# Designing a nanobody against phosphocarrier protein HPr

The target is phosphocarrier protein HPr from Carboxydocella.

Target sequence: MVQQTAAVKNPTGLHARPAALLIQAASRFKADIRLAKGEKEVDARSLMGILTLTARPGDILTVKASGEDAAQAVATITTLVQSPLDEM

Starting nanobody, numbered sequentially along the chain: QVQLVESGGGLVQAGGSLRLSCTASGRTSGIVSMAWFRQAPGKERDRVSAIFIVIDYTWYHDSVKGRFTISRDNAKNTVYLQMNSLKPEDTAVYYCAAKAASPPSPGGVTEYWGQGTQVTVSS

Here is the predicted structure of the unmutated complex.
């Protein structure tokens, strides 16, 4: 199990567009990837799961992964969470 | 553990183009993203563009969209920033940065920075 925390930097939080990018990113890895906020933990490949986190700017998420490429997965997903993706 | 060397800066007329290069050396296999930042005098360092290597995704700040293109030559461990339609407002020191999956040792770092390269756009 590899994990790292990240503050949400998107100005509008993890709504449908940033969530879709996170799912695309998570799908590139073999690891089982989970996102957590407080007591909630969801599958990083689940749009409904990510949306139910109701992550807002400044919220702290924990990115967890287990598997062969878990370290790369955690680093990639935490970097994406910390990026202002809405400015695309 | 990772060294970044930028090149390609210089003086150019407004409307001109420059291509920045950043070559990574050392333990580069763990790098998950690379980015360009810029810092104008008296201003904070701002992210300009990023490339996420594993997911093949590029990001651009709104102020440079359509004018700048980030790309990577995997064989040379080099990331480029093609800067077109340059404006005096683009004048800054441009820095290359890299993020690694894990530190090379306990207590080590996961973010690496180059020395910077000056870009000056005259009107």
């Amino acid at each position: 199990m590899v994990q790292q925390t990240a503050a949400v930097k998107n100005p509008t939080g993890l709504h449908a567009r940033p969530a879709a990018l996170l799912i695309q990113a998570a799908s590139r890895f073999k690891a089982d990837i989970r996102l957590a906020k407080g007591e909630k933990e969801v599958d990083a490949r689940s749009l409904m799961g990510i949306l139910t986190l109701t992550a807002r700017p400044g919220d702290i998420l924990t990115v967890k992964a287990s598997g062969e490429d878990a370290a790369q997965a955690v680093a990639t997903i935490t970097t994406l969470v910390q990026s202002p993706l809405d400015e695309m | 553990q990772v060294q970044l060397v930028e090149s390609g800066g210089g003086l150019v007329q407004a409307g001109g183009s420059l291509r920045l290069s950043c070559t990574a050396s050392g333990r580069t296999s763990g790098i998950v993203s690379m980015a360009w930042f810029r810092q104008a005098p008296g201003k904070e360092r701002d992210r300009v563009s990023a490339i996420f290597i594993v997911i093949d995704y590029t990001w651009y700040h709104d102020s440079v969209k359509g004018r700048f293109t980030i790309s990577r030559d995997n064989a040379k461990n080099t990331v480029y920033l093609q800067m077109n339609s340059l404006k005096p407002e683009d004048t800054a020191v441009y820095y290359c940065a890299a993020k690694a999956a894990s530190p090379p040792s306990p207590g080590g770092v996961t973010e690496y920075w180059g020395q910077g390269t000056q870009v000056t756009v005259s009107s």

All structures and changes in binding described here are computed predictions, not laboratory measurements.

## Tyr52 and Leu57

With tyrosine in place of Phe52 and leucine in place of Tyr57, both in the binder's CDR2 loop, predicted binding is essentially unchanged. Tyr52 keeps the packing against target Thr79 and Leu80 and adds a hydrogen bond to Ser83. Leu57 trades target Leu21 and Leu80 for Met88, and binder Trp59 loses its hydrogen bond to the target's Pro84 backbone. Gains and losses may cancel. The starting design remains the reference, the best so far, on which each variant is built.

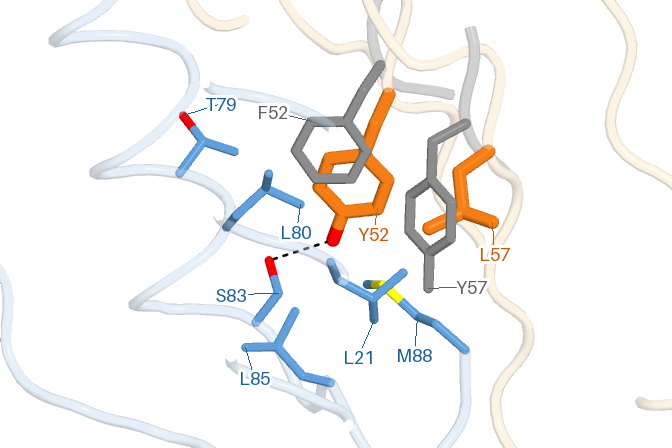
Tyr52 and Leu57 near target Leu21, Thr79, Leu80, Ser83 and Met88, with old side chains gray, new ones orange and target residues blue. These views use one predicted model apiece and draw its polar contacts as dashes; the description keeps to bonds found in a majority of the models.

## Tyr54 and Leu55

Tyrosine in place of Val54 and leucine in place of Ile55 are predicted to be harmless, but bring no gain. Both CDR2 positions lose backbone hydrogen bonds to target Arg28, and Leu55 lacks isoleucine's packing against target Phe29, Thr76 and Leu80. The longer Tyr54 hydrogen-bonds to target Gln72, perhaps compensating.

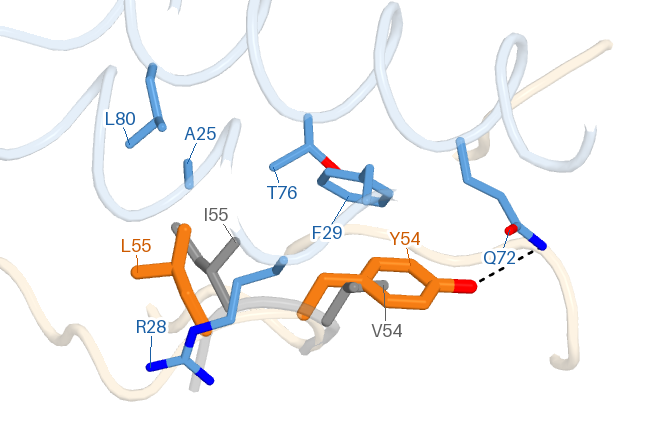
Tyr54 and Leu55 beside target Arg28, Phe29 and Gln72.

## Leu32 and Asn52

Leucine in place of Val32, in CDR1, together with asparagine in place of Phe52, is disfavored by the calculation. In the reference, Val32 rests against target Ala75, and Phe52 covers target Thr79 and Leu80. The variant cannot be placed reliably; a small polar amide may be a poor substitute for the ring.

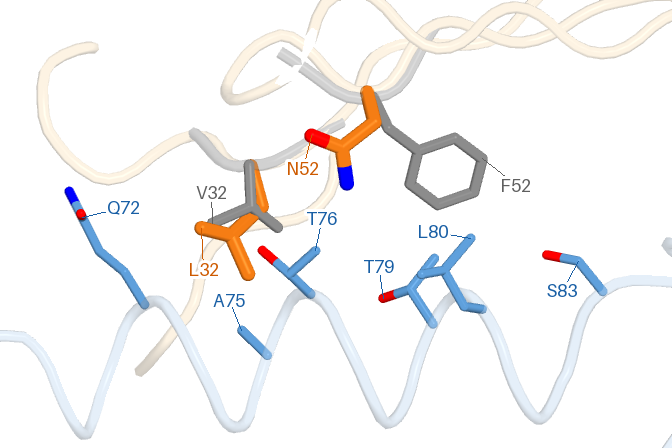
Leu32 and Asn52 overlaid on the reference pose, near target Ala75, Thr79 and Leu80.

## Gly29 and Pro52

The modelled interface deteriorates with glycine in place of Ser29 and proline in place of Phe52. Binder Ser29 has no consistent contact to lose, so suspicion falls on proline, which removes the aromatic ring and constrains the backbone. No dependable binding geometry emerges to check this.

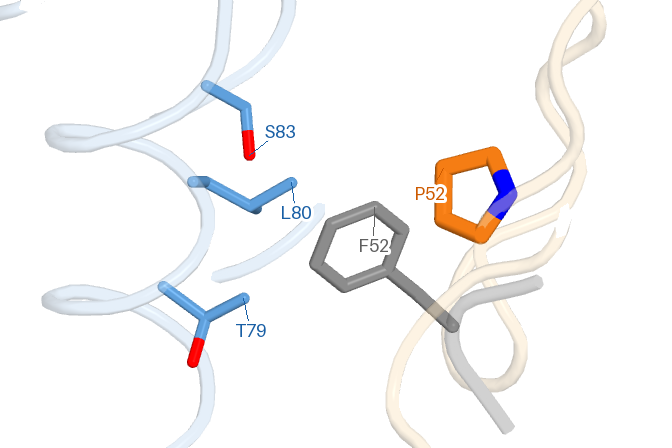
Proline in place of Phe52, near target Thr79, Leu80 and Ser83.

## Phe29 and Asn52

Phenylalanine in place of Ser29, with asparagine in place of Phe52, is predicted to weaken binding. Again the binder's placement is uncertain. Loss of the ring against target Thr79 and Leu80 is shared with the previous two variants and is the likeliest cause, though none isolates it.

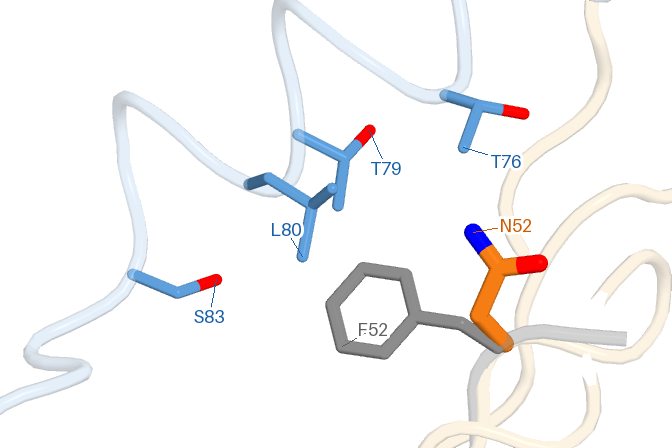
Asn52 overlaid on the reference pose, near target Thr79, Leu80 and Ser83.

## Glu56 and Phe57

The calculation is indifferent to glutamate in place of Asp56 and phenylalanine in place of Tyr57. Either acid only grazes target Arg28. Phe57 keeps target Leu21 and exchanges Leu80 for Met88, suggesting that the tyrosine hydroxyl contributes little here.

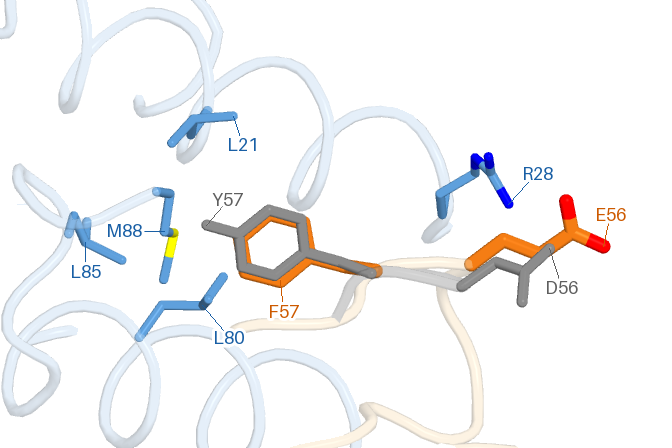
Glu56 and Phe57 with target Leu21, Arg28, Leu80 and Met88.

## Thr33 and Phe55

Threonine in place of Ser33 and phenylalanine in place of Ile55 leave predicted binding about level. Thr33, with its extra methyl group, packs against target Thr79. Phe55 retains most of isoleucine's packing but loses target Phe29 and the backbone hydrogen bond to Arg28, a seemingly even trade.

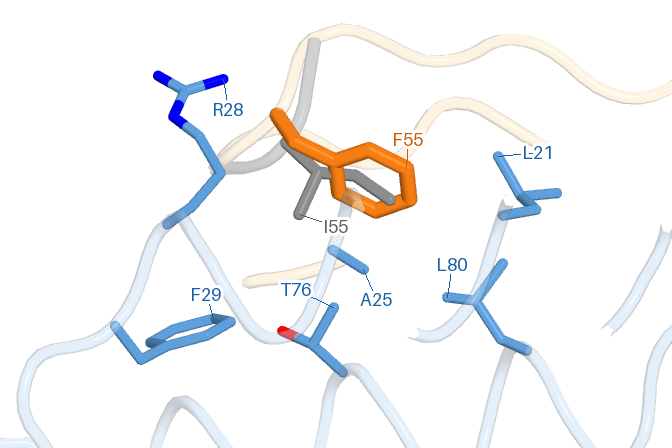
Phenylalanine in place of Ile55, among target Ala25, Arg28, Thr76 and Leu80.

## Tyr55 and Val58

Tyrosine in place of Ile55, combined with valine in place of Thr58, is predicted to be harmful. Binder Thr58 makes no regular contact, whereas Ile55 nestles among target Ala25, Arg28, Phe29, Thr76 and Leu80. Since phenylalanine is tolerated there, burying a hydroxyl may be costly, or Val58 may disturb CDR2. The modelled complex is too uncertain to decide.

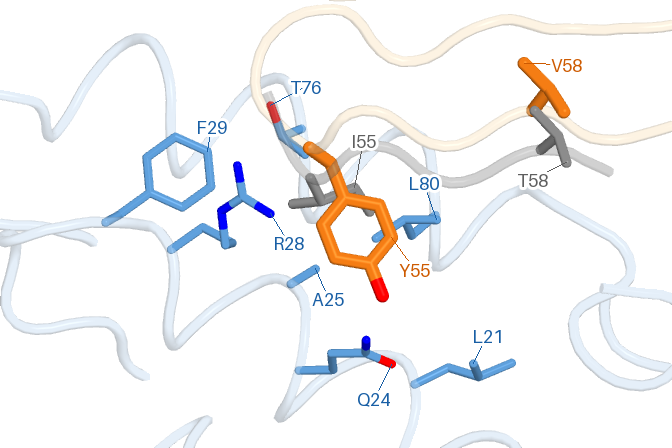
Tyr55 and Val58 with target Ala25, Arg28, Phe29 and Leu80.

## Ser30, Arg57, Ile99 and Pro109

With serine in place of Gly30, arginine in place of Tyr57, isoleucine in place of Lys99 and proline in place of Val109, the modelled interface improves greatly. This variant becomes the reference.

The binder shifts on the target. In CDR1, Ser30 and Ser29 gain backbone hydrogen bonds to target Gln72. Arg57 gives up tyrosine's contacts with target Leu21 and Leu80 to lie against Met88 and hydrogen-bond to its backbone, a job suited to a long side chain tipped with donors. It also approaches the like charge of target Arg17. In CDR3, Pro109 newly meets target Gln4 and Ala75, while Ile99, like the lysine before it, hardly reaches the target.

Elsewhere, binder Val32 gains target Thr76 and binder Phe52 gains target Ser83, although binder Ile55 loses target Arg28 and Thr76. No single mutation can be given the credit.

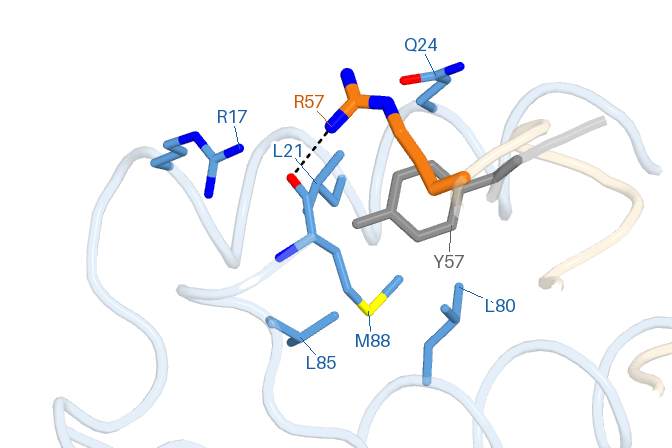
Arginine in place of Tyr57, near target Arg17, Leu21 and Met88.

## Gln33 and Lys58

Glutamine in place of Ser33 and lysine in place of Thr58 are strongly disfavored as a pair. Gln33 makes fuller contact with target Thr79 than serine does, and Lys58, like threonine, only skims target Glu87 and Met88. These contacts do not explain the decline.

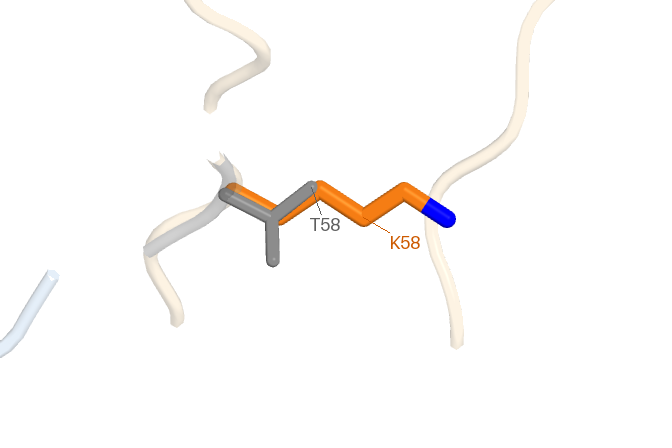
Lysine in place of Thr58, with no target residue near enough to draw.

## Phe31, Ile32, His57 and Asn102

Phenylalanine in place of Ile31, isoleucine in place of Val32, histidine in place of Arg57 and asparagine in place of Ser102 are predicted to weaken binding sharply. The binder shifts, and His57 contacts target Leu21 and the Leu85 backbone instead of Met88. Ile32 exchanges target Gln72 for Thr79, while Phe31 and Asn102 make no lasting contact. Binder Phe52 loses target Thr79 and Met88, so the damage may extend beyond the mutated sites.

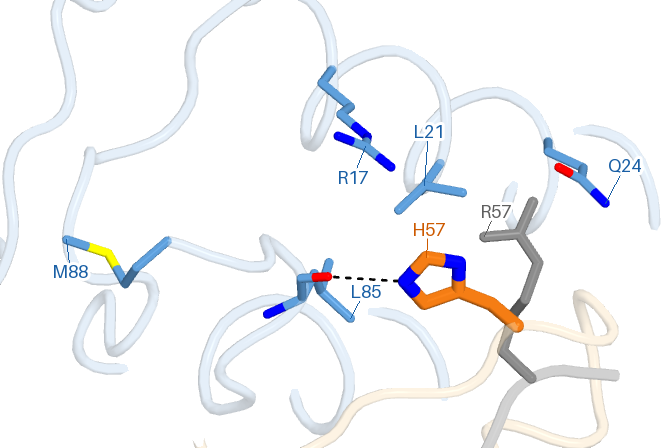
Histidine in place of Arg57, near target Leu21, Leu85 and Met88.

## Lys29 and Ser104

Lysine in place of Ser29, with serine in place of Pro104, is favored by the calculation, and both pass into the new reference. Lys29 loses serine's backbone hydrogen bond to target Gln72, and position 104 in CDR3 has no stable contact before or after. The benefit may be indirect: binder Val32 gains target Thr79, binder Ile55 forms a backbone hydrogen bond to target Gln24, and binder Arg57 reaches target Leu21.

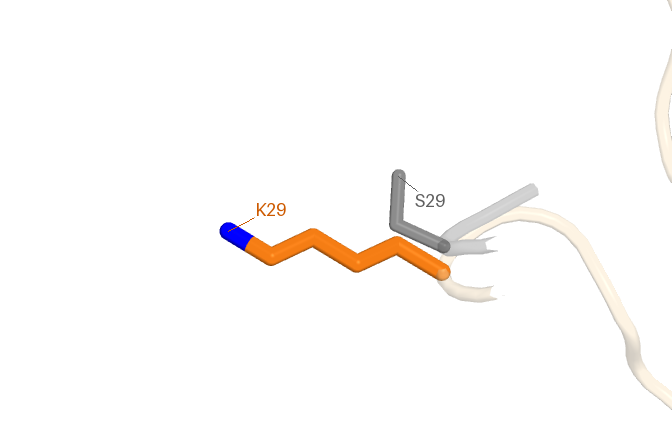
Lysine in place of Ser29, with no target residue within drawing range.

## Ser29, Leu31, Gly56 and Tyr57

The modelled interface deteriorates with serine in place of Lys29, leucine in place of Ile31, glycine in place of Asp56 and tyrosine in place of Arg57. Tyr57 still packs against target Leu21 and Met88, but its hydrogen bond moves from the backbone of Met88 to that of Leu85. Binder Phe52, Val54 and Ile55 each lose contact with part of the target, which may outweigh Leu31's new backbone hydrogen bond to target Gln72.

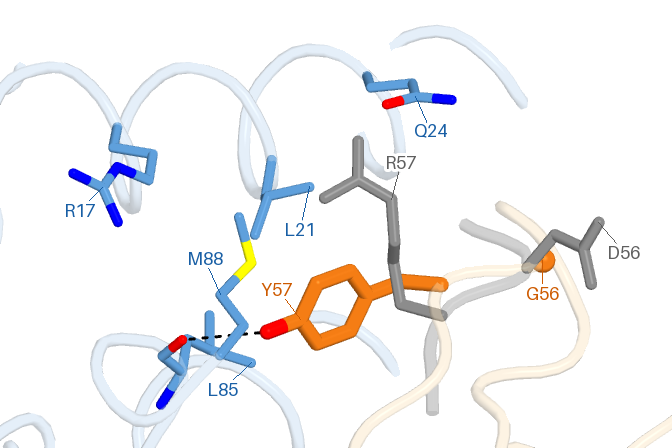
Gly56 and Tyr57 with target Leu21, Leu85 and Met88.

## Leu30, Met32, Gln57 and Trp106

Leucine in place of Ser30, methionine in place of Val32, glutamine in place of Arg57 and tryptophan in place of Pro106 are together predicted to be very harmful. Compact Val32 fits against target Ala75, Thr76 and Thr79, where methionine might be crowded, and glutamine has less reach than arginine toward target Met88. Without a trustworthy model of the complex, these remain conjectures.

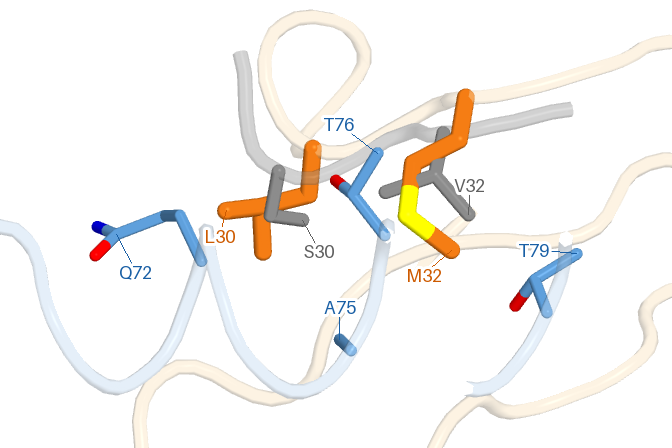
Leu30 and Met32 beside target Gln72, Ala75, Thr76 and Thr79.

## Ala32, Pro101, Arg107 and Ile109

The calculation strongly disfavors alanine in place of Val32, proline in place of Ala101, arginine in place of Gly107 and isoleucine in place of Pro109. Ala32 keeps only target Thr76, apparently too small to span the helix surface. Pro101 moves from target Gln72 to Ala71 and Ala75, Ile109 also meets target Ala75, and Arg107 stays peripheral. The backbone hydrogen bonds to target Gln72 and Gln24 disappear.

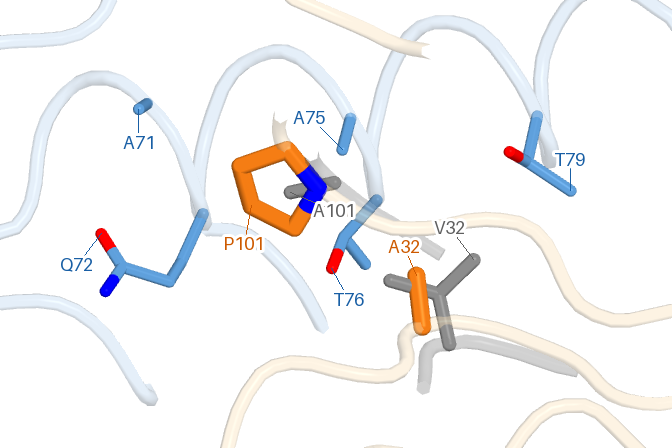
Ala32 and Pro101 with target Ala71, Gln72, Ala75 and Thr76.

## Tyr101 and Glu106

Tyrosine in place of Ala101 and glutamate in place of Pro106 are predicted to weaken binding. Tyr101 extends alanine's contact with target Gln72 to Ala71 and Ala75, while Glu106 loses proline's faint contact with target Gln4. However, binder Ser30 loses its hydrogen bond, and binder Val32 loses target Thr76 and Thr79. The large ring may prop CDR1 away from the helix.

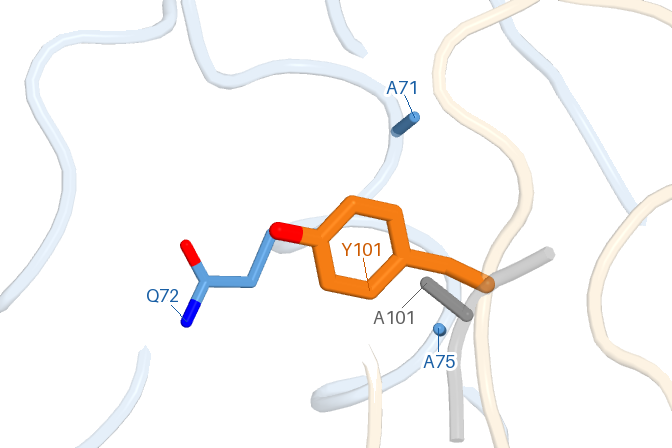
Tyrosine in place of Ala101, beside target Ala71, Gln72 and Ala75.

## Gly33, Leu57, Leu101 and Asn108

With glycine in place of Ser33, leucine in place of Arg57, leucine in place of Ala101 and asparagine in place of Gly108, the modelled interface deteriorates severely. Leu57 touches target Met88, but its side chain cannot donate a hydrogen bond. Binder Ser30 and Val32 suffer the same losses as with Tyr101, again hinting that bulk at 101 is unwelcome. New contacts, including Asn108 against target Gln4, evidently do not compensate.

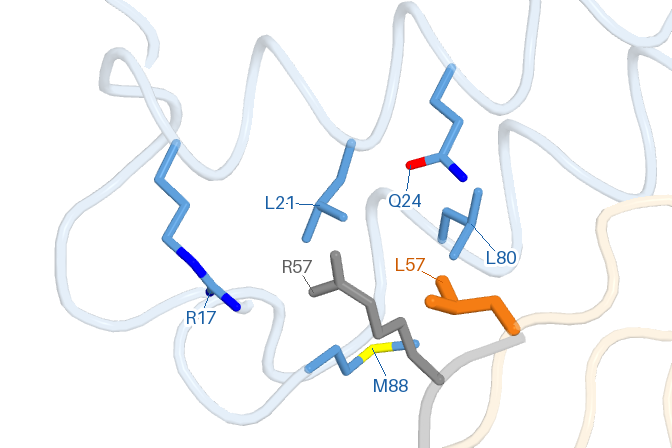
Leucine in place of Arg57, near target Arg17, Leu21 and Met88.

## Met52, Thr54, Thr106 and Ser108

Methionine in place of Phe52, threonine in place of both Val54 and Pro106, and serine in place of Gly108 are disfavored by the calculation. Met52 preserves most of the ring's packing but loses target Ser83. Thr54, shaped like valine but more polar, loses target Ala25 and the backbone hydrogen bond to Arg28. Ser108 gains a hydrogen bond to target Gln4, but those to Gln72 and Gln24 vanish, plausibly a net loss.

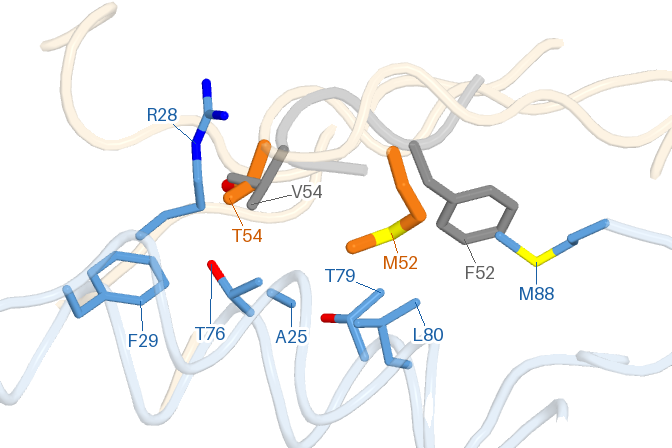
Met52 and Thr54 with target Ala25, Arg28, Phe29, Thr79 and Leu80.

## Gly30, Tyr57, Gly100 and Pro101

Glycine in place of Ser30, tyrosine in place of Arg57, glycine in place of Ala100 and proline in place of Ala101 are predicted to weaken binding greatly. Gly30 keeps the backbone hydrogen bond to target Gln72, but Pro101 only brushes that residue. Tyr57 leaves target Met88 for Leu85, and binder Trp59 switches its hydrogen bond from target Glu87 to the Pro84 backbone. A looser hold on the target's C-terminus may contribute, as may altered loop flexibility.

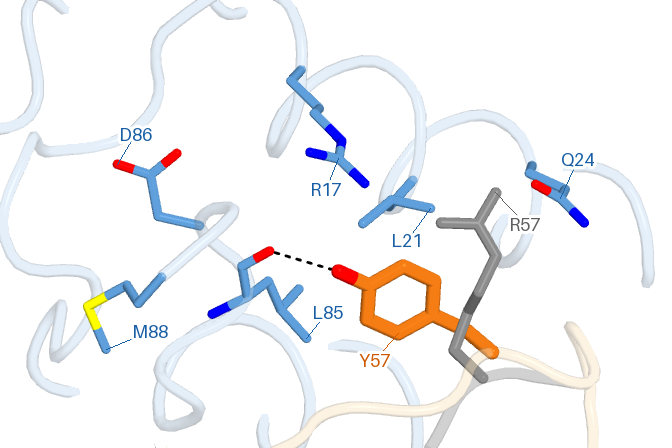
Tyrosine in place of Arg57, near target Leu21, Leu85 and Met88.

## The resulting design

The best design overall is the Lys29 and Ser104 variant, which also carries Ser30, Arg57, Ile99 and Pro109. Its interface is confidently modelled, and its predicted binding is far better than that of the start.

Final sequence: QVQLVESGGGLVQAGGSLRLSCTASGRTKSIVSMAWFRQAPGKERDRVSAIFIVIDRTWYHDSVKGRFTISRDNAKNTVYLQMNSLKPEDTAVYYCAAIAASPSSPGGPTEYWGQGTQVTVSS

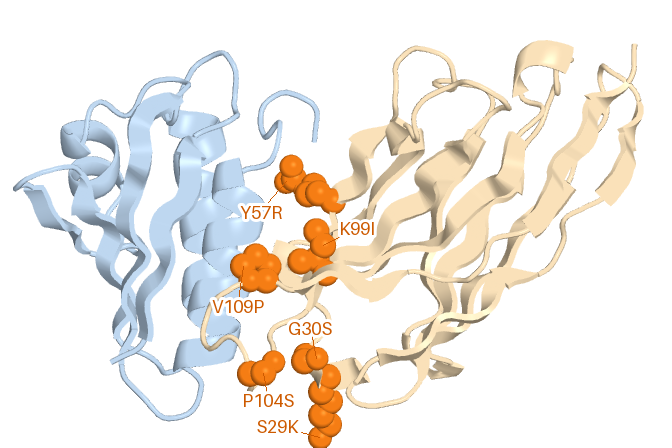
The final complex, with the target pale blue, the binder pale orange and side chains that differ from the start as orange spheres.

Against the target's helices, the predictions favor closely fitted nonpolar side chains. Binder Val32 suits target Ala75, Thr76 and Thr79, and an aromatic ring at binder position 52 covers target Thr79, Leu80 and Ser83. Binder Val54 and Ile55 fill the patch around target Ala25. Backbone hydrogen bonds from binder positions 30, 54 and 55 to target Gln72, Arg28 and Gln24, respectively, accompany this packing.

At the target's C-terminus, the favored arrangement has binder Arg57 reaching the target's Met88 backbone and binder Trp59, never varied, lying against target Pro84 and Glu87. Every variant that replaces Arg57 is disfavored, though always alongside other mutations.

With the same caution about combined mutations, the predictions argue against asparagine or proline at binder position 52, resizing Val32, bulk or proline in place of Ala101, and pairing Gln33 with Lys58. Extra CDR3 contacts are not favored when they come at the expense of those made by CDR1 and CDR2.